# A nanobody against a zinc ribbon protein, swap by swap

The starting design was a nanobody set against the helices and loops of a C4-type zinc ribbon domain-containing protein from the FCB group.

Target sequence: MEIQTQLIVDLHKIDKRLNQIEEGKGDLPSQIQELQDKLNSFKEIVTQSNDDVQDLEKEKNNYSVNIEEFKAKLEKYNNQIFQVKNNEEYDALLVEIDYIKNQNQEILDKINQIDQKITDNQETKKNTEESIESAESNLAKAQDELKVASESSVKEEQELASKKTKILSQIADSLTGESFLAKYKDSSSNPIVESMSRGSCNNCYSALPAQLVFDIQKGEKLIPCPACGIYLYYDENEEE

Starting nanobody: EVQLVESGGGLVQAGGSLRLSCVASGIDISDSMMAWYRQPPGNERDWVATIYGDSTWYADSVKGRFTVSRDNAKNTLYLQMNSLEPEDTATYYCWDAFGDIWGQGTLVTVSS

Predicted starting complex, target first:
Amino acid sequence: MEIQTQLIVDLHKIDKRLNQIEEGKGDLPSQIQELQDKLNSFKEIVTQSNDDVQDLEKEKNNYSVNIEEFKAKLEKYNNQIFQVKNNEEYDALLVEIDYIKNQNQEILDKINQIDQKITDNQETKKNTEESIESAESNLAKAQDELKVASESSVKEEQELASKKTKILSQIADSLTGESFLAKYKDSSSNPIVESMSRGSCNNCYSALPAQLVFDIQKGEKLIPCPACGIYLYYDENEEE
Amino acid sequence: EVQLVESGGGLVQAGGSLRLSCVASGIDISDSMMAWYRQPPGNERDWVATIYGDSTWYADSVKGRFTVSRDNAKNTLYLQMNSLEPEDTATYYCWDAFGDIWGQGTLVTVSS
């Protein structure tokens, strides 16, 4: 390849490498965001569990007050049973005692249900706190990986950007460089350079006549594909 | 100094024919890749046909209707356009691909 053709090939290869580096950074920010969202969800579960336990303890205290009132009534009525003078008074006290015993049992059952709910919430909290520790470790690891990946590519990106600036200046100094650079600026999303392999354009796949293939392999001038217009180069190392 | 000057454009009815000429100076077109492009009004420039050595290439839209050729003695590139359609309306440019030199263009209008 001659000097000017080699500049355009080098520019294409630099742009290709810069795109590869940009693509290689792709997934770590998303993974970090997912871990942060998971941590926030777990922290909300712990906060809600603490609030639920606090409410359940208040409800249990209210029932415990009722239990003490019923115990006092039962003690009072049991003492009165020895003081009654007839069967009608005795039967009336037994009805009251049975009523209070039934009420007391209903409240004890509710207290037992509350105690079970508190135990279940504390187990959920403990398991969630263990998950928080694991997720924090994974988040720190992913953040370190992103930092290392970003730092390792910065030097190569700076070297490629410096080389690109130098190559663009050399192209601008050439006779045909202004027309090439105008096309290059307009082609932000479309390539204007592509390889030739096996005697064919790799952009439109047109077969090329043997004399044109030979001229592209020599690299002495900038040669467009006769069918699609993309500038063609040959690199022996890219042929598989 | 290299110059390309197109001529032969004009108004033609659908189904008609035109022959465009591109006279080159400062280069020998027999040694170069020469092409025709066209720019429809308000649109981007589209490739039409290319000639290099004994080989020719055509856009799918013009295959069988257009023929690119050259006369080396006159250093002139030709485009024979047959069976013209209103969609062929454009400014036609010749291009020296190796030198990256364009002509000024010649307008072709195909009326229905």
């Amino acid at each position: 390849m001659e000097i000017q053709t080699q500049l355009i090939v080098d520019l294409h290869k630099i742009d290709k490498r810069l795109n590869q580096i940009e693509e290689g950074k792709g997934d770590l920010p998303s993974q970090i965001q997912e871990l942060q969202d998971k941590l926030n969800s777990f922290k909300e579960i712990v906060t809600q569990s603490n609030d639920d336990v606090q409410d359940l303890e208040k409800e249990k205290n209210n029932y415990s007050v009722n239990i003490e009132e019923f115990k006092a009534k039962l003690e009072k009525y049991n003492n009165q049973i020895f003081q009654v003078k007839n069967n009608e008074e005795y039967d009336a006290l037994l009805v009251e005692i049975d009523y209070i015993k039934n009420q007391n049992q209903e409240i004890l059952d509710k207290i037992n249900q509350i105690d079970q709910k508190i135990t279940d919430n504390q187990e959920t909290k403990k398991n969630t706190e263990e998950s928080i520790e694991s997720a924090e470790s994974n988040l720190a690891k992913a953040q370190d990986e992103l930092k290392v990946a970003s730092e390792s590519s910065v030097k190569e990106e700076q070297e490629l950007a410096s080389k690109k600036t130098k190559i663009l200046s050399q192209i601008a100094d050439s006779l045909t460089g202004e027309s090439f650079l105008a096309k290059y600026k307009d082609s932000s999303s479309n390539p204007i350079v592509e390889s030739m392999s096996r005697g064919s354009c790799n952009n439109c796949y047109s077969a090329l006549p043997a004399q044109l293939v030979f001229d592209i392999q020599k690299g002495e001038k900038l040669i467009p594909c006769p069918a699609c217009g993309i500038y063609l180069y040959y690199d022996e190392n890219e042929e598989e | 100094e290299v110059q390309l000057v197109e001529s032969g454009g004009g108004l033609v009815q659908a189904g008609g024919s035109l022959r465009l000429s591109c006279v080159a100076s400062g280069i020998d077109i027999s040694d170069s890749m020469m092409a025709w492009y066209r720019q429809p009004p308000g649109n981007e420039r589209d490739w039409v046909a290319t000639i290099y050595g004994d080989s020719t290439w055509y856009a799918d839209s013009v295959k069988g209707r257009f023929t690119v050729s050259r006369d080396n003695a006159k250093n002139t590139l030709y485009l024979q356009m047959n069976s013209l359609e209103p969609e062929d309306t454009a400014t036609y440019y010749c291009w020296d691909a190796f030198g990256d030199i364009w002509g000024q263009g010649t307008l072709v209008t195909v009326s229905s």

Everything said here about structure and binding came from computation, with no experiment behind it. Numbering is sequential along each chain, rather than by an antibody scheme; residues mentioned from 175 upward are the target's, and the rest are the binder's.

The nanobody gathered around the target's P226, with framework W47 and CDR2's T50 hydrogen-bonding to its backbone, and M33 and W57 resting against it. Y52 reached the helix bearing L212 and D215, while CDR3 stretched from P224 to S179 and K183. Each trial was compared with the parent sequence, the best design up to that point.

## Trial 1: S55N/A97F

S55 in CDR2 grazed P209, and A97 in CDR3 lay against P224. The variant ranked far worse, with no reliable binding pose. A rigid phenyl ring may have crowded the P224 loop, though the asparagine could also have contributed.

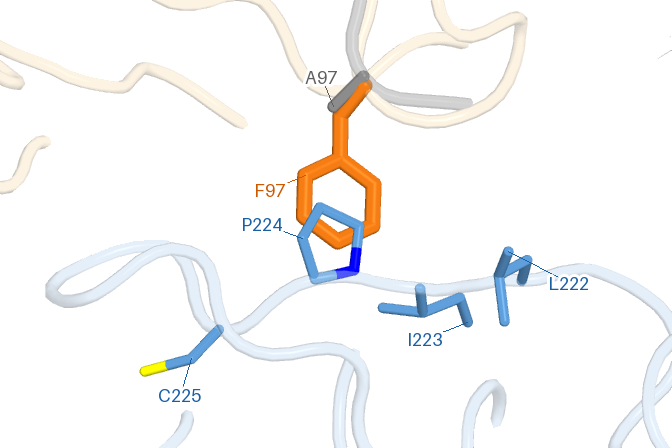
A97F overlaid on the parent's pose near target L222 to C225, with the old side chain gray, the new one orange and target residues blue. Here and below, any dashes link polar atoms that lie close in one sampled model; the text follows the consensus of the predictions, so the two can differ.

## Trial 2: M33S/Y52F

M33 in CDR1 touched L212, P224 and P226, while Y52 leaned on L212 and hydrogen-bonded to D215. By the score, the result was far inferior, and it could not be placed with confidence. Serine gave up a nonpolar surface and phenylalanine a hydroxyl; either loss might have mattered.

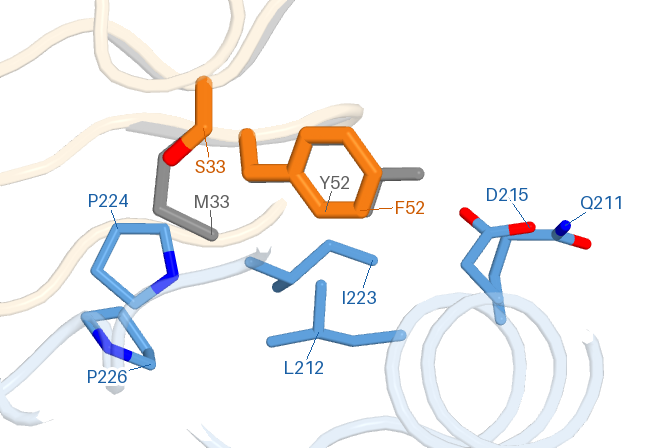
M33S/Y52F overlaid on the parent's pose near target L212, D215, P224 and P226.

## Trial 3: S55A/G99E

S55 only skimmed P209, and G99 in CDR3 had no lasting partner. The ranking was essentially unchanged, so the parent stayed. A55 still skimmed P209 and E99 found nothing to hold, suggesting that both positions were peripheral here, although W47 lost its contacts with P226.

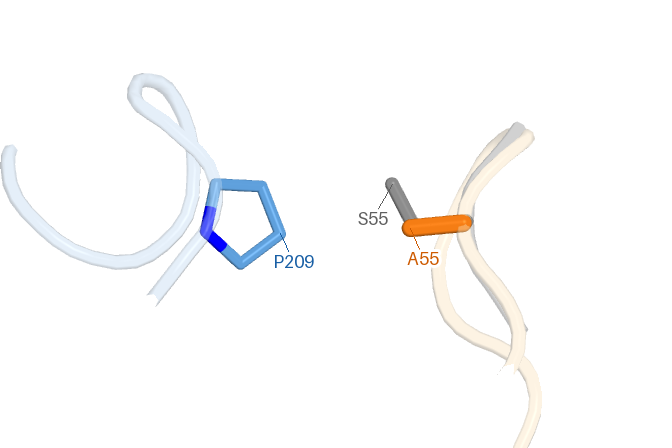
S55A beside target P209.

## Trial 4: Y52N/F98T

Y52 bridged L212 and D215, and F98 in CDR3 rested on K221 and I223. This design was expected to be a much weaker binder, and no dependable pose emerged. Small polar side chains probably could not cover the surface that the rings had.

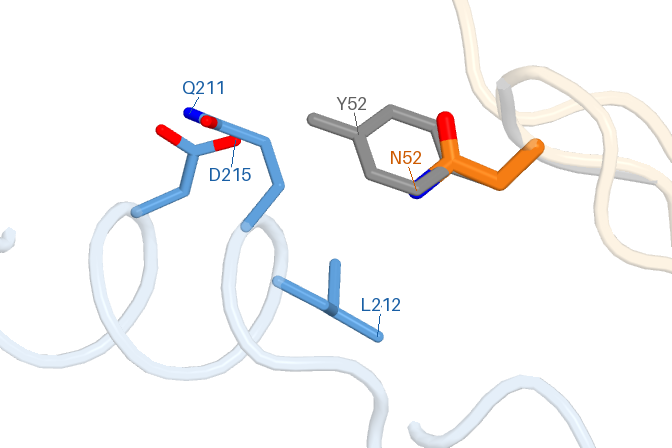
Y52N overlaid on the parent's pose near target Q211, L212 and D215.

## Trial 5: T50S/F98W

T50 both touched P226 and hydrogen-bonded to its backbone; F98 lay along K221 and I223. The pair ranked far worse, leaving the pose uncertain. Serine keeps a hydroxyl but lacks threonine's methyl, and tryptophan needs more room than phenylalanine, so a close fit may have been disturbed at either site.

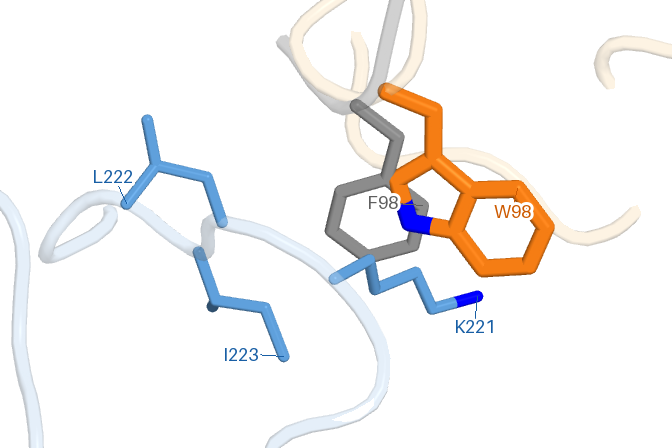
F98W overlaid on the parent's pose near target K221, L222 and I223.

## Trial 6: S32D/W57Y

S32 in CDR1 made no consistent contact, whereas W57 spanned P209 and P226. The variant proved far inferior by the score and had no convincing placement. Tyrosine's hydroxyl might have suited the prolines poorly, or the added charge might have unsettled CDR1.

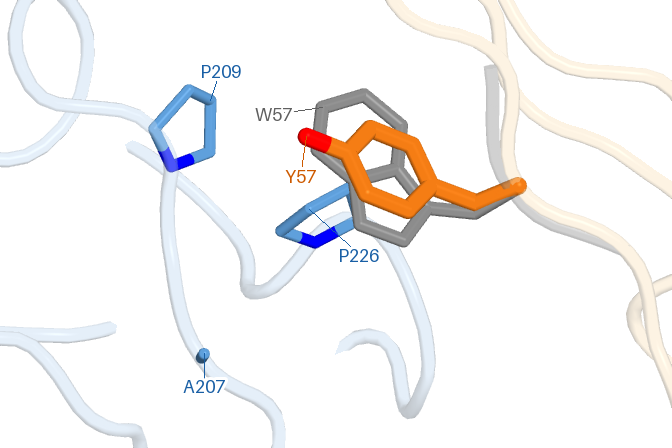
W57Y overlaid on the parent's pose near target A207, P209 and P226.

## Trial 7: M33K/W57F

M33 sat among L212, P224 and P226, and W57 covered P209 and P226. Much weaker binding was predicted, without a trustworthy pose. Burying lysine's charge among nonpolar residues is a plausible cause, though the smaller ring at 57 was not tested alone.

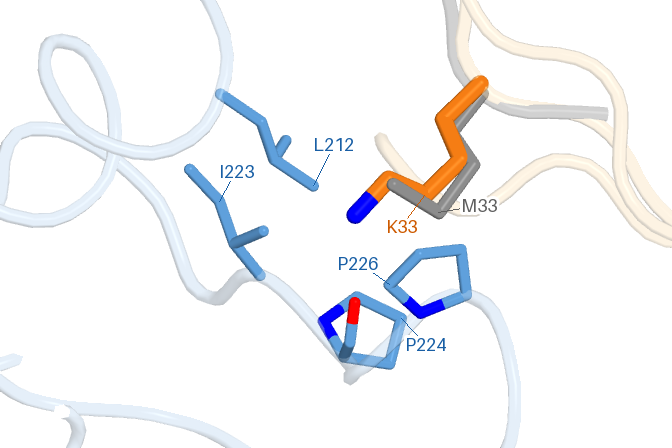
M33K overlaid on the parent's pose near target L212, I223, P224 and P226.

## Trial 8: W95Y/A97M

In CDR3, W95 and A97 both touched P224. This variant ranked better and became the parent sequence.

M97 reached both P224 and P226, while Y95 merely brushed K183. Elsewhere, W57 gained a hydrogen bond to the A207 backbone, and the side-chain contacts of M33 with P224, W47 with P226 and F98 with I223 disappeared. Flexible methionine may have filled space that alanine left open and that a rigid ring fitted badly, but neither swap can claim the gain alone.

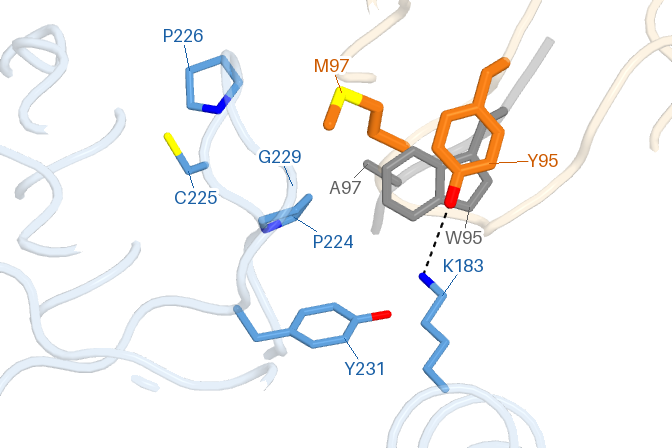
W95Y/A97M near target K183, P224 and P226.

## Trial 9: M33S/M97A

M33 now touched L212 and P226, and M97 touched P224 and P226. The design ranked far worse, and its pose was unresolved. Shortening both methionines presumably stripped nonpolar cover from P226. Alanine at 97 had supported a pose in the starting design, so suspicion leaned toward M33S, also present in trial 2.

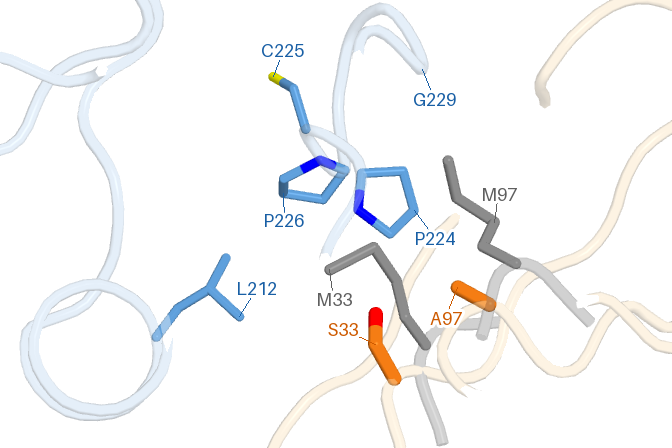
M33S/M97A near target L212, P224 and P226.

## Trial 10: T50Y/Y95R

T50 held P226 and its backbone, while Y95 had only a glancing contact with K183. The score judged this pair far inferior, and no credible pose was found. Tyrosine may have been too bulky for threonine's place, and arginine may have been repelled by K183.

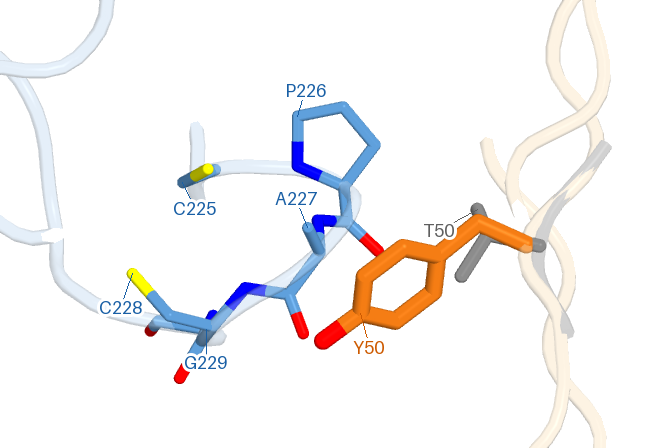
T50Y overlaid on the parent's pose near target C225 to G229.

## Trial 11: W57M/D100L

W57 lay over P209 and P226 and hydrogen-bonded to the A207 backbone. In CDR3, D100 hydrogen-bonded to S179 and formed a salt bridge with K183. The variant was expected to be a stronger binder and took over as the parent sequence.

Those polar bonds vanished. M57 nestled against L208, P209 and P226, and L100 rested on S179. F98 gained contact with T176 and a backbone hydrogen bond to S179; W47 regained its side-chain contact with P226, while M97 let go of P224. Methionine perhaps followed the loops more closely than the rings tried at 57, and exposed salt bridges often contribute little, but the two effects could not be separated.

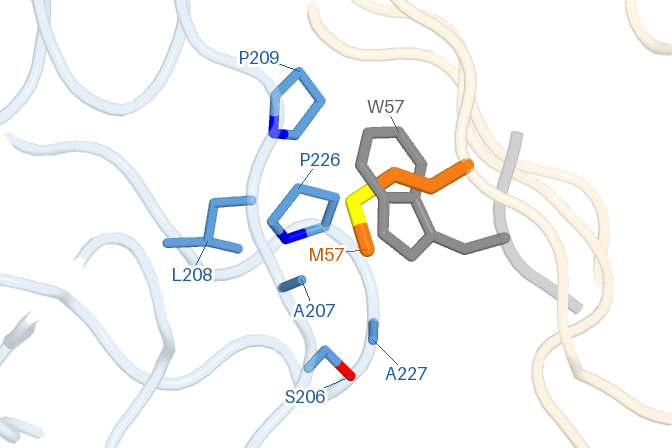
W57M near target A207, L208, P209 and P226.

## Trial 12: M34I/Y95W

Neither M34 in CDR1 nor, by now, Y95 kept a regular contact with the target. The variant ranked worse. The new residues made none either, while Y37 gained a hydrogen bond to the A227 backbone and M97 recovered P224. These contacts did not explain the decline; altered packing within the nanobody was one possibility.

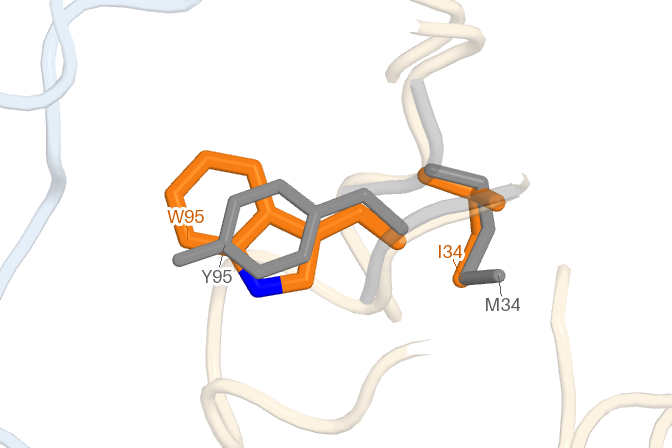
M34I/Y95W, with no target residue close enough to draw.

## Trial 13: F98Q/G99S

F98 touched T176 and P224, its backbone hydrogen-bonding to S179, and G99 grazed L175 and S179. The result was inferior by the score. Neither replacement held on to the target, although M33 regained P224. Losing the ring or glycine's flexibility may have loosened CDR3 from the helix.

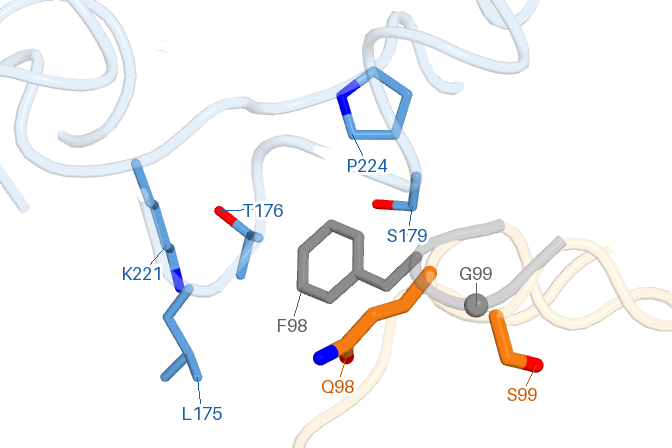
F98Q/G99S near target L175, T176, S179 and P224.

## Trial 14: F98N/G99N

Again F98 linked T176, S179 and P224, with G99 lightly meeting L175 and S179. A weaker binder was predicted. N98 just brushed L222 and P224, N99 had no stable partner, and M33 again picked up P224. A polar amide seemed a poor substitute for the ring, though glycine had changed too.

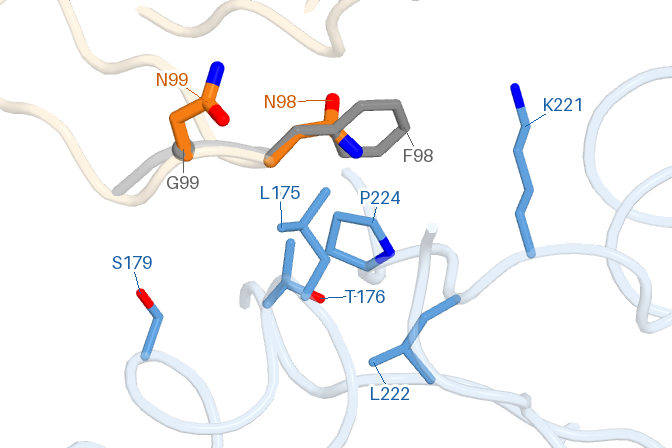
F98N/G99N near target T176, S179, L222 and P224.

## Trial 15: T50N/Y52Q

T50 gripped P226, and Y52 joined L212 to D215. This variant ranked far worse and yielded no firm pose. Amides can form hydrogen bonds, but these probably lacked the shape and nonpolar surface of the originals.

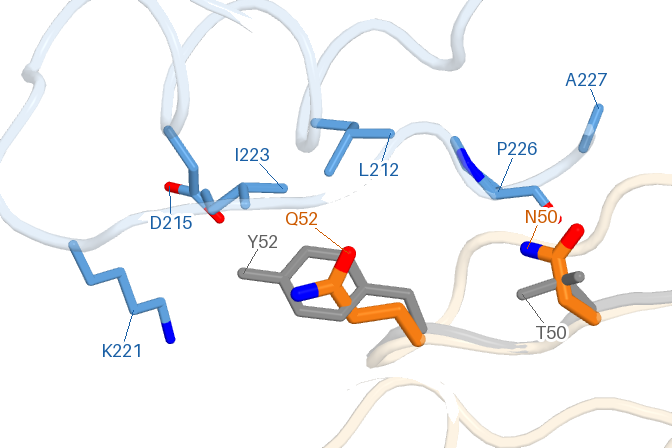
T50N/Y52Q overlaid on the parent's pose near target L212, D215 and P226.

## What this target wants

The best design came from trial 11 and carried W57M/W95Y/A97M/D100L. It ranked far better than the start, with a moderately confident predicted interface.

Final nanobody: EVQLVESGGGLVQAGGSLRLSCVASGIDISDSMMAWYRQPPGNERDWVATIYGDSTMYADSVKGRFTVSRDNAKNTLYLQMNSLEPEDTATYYCYDMFGLIWGQGTLVTVSS

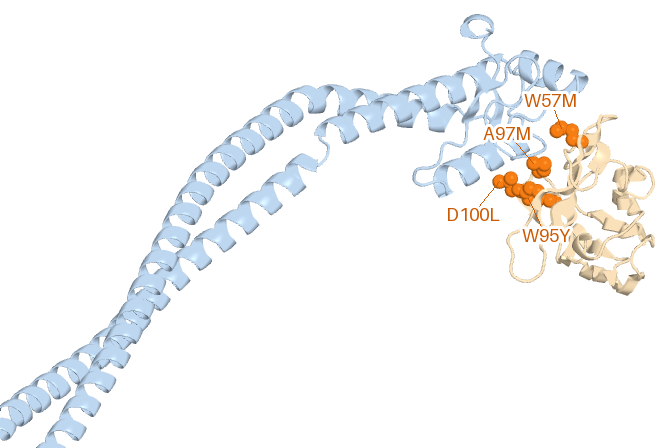
The final complex, with the target pale blue, the binder pale orange and the side chains changed from the start as orange spheres.

The predictions favored surrounding the target's P226 with nonpolar surface: flexible methionines at binder positions 33, 57 and 97, with W47 and compact T50 also bonding to its backbone. They favored tyrosine at 52, offering a ring to L212 and a hydroxyl to D215. In CDR3, they favored F98 between T176 and P224, and accepted leucine against S179 in place of the salt bridge. Both improvements or retained parents aside, position 95 made no lasting final contact, yet the best designs carried tyrosine there.

Since all swaps came in pairs, the warnings are provisional. The predictions argued against polar or charged residues at 33, a bulky ring at 97, tyrosine or phenylalanine at 57, and replacing T50, Y52 or F98, even with close chemical relatives.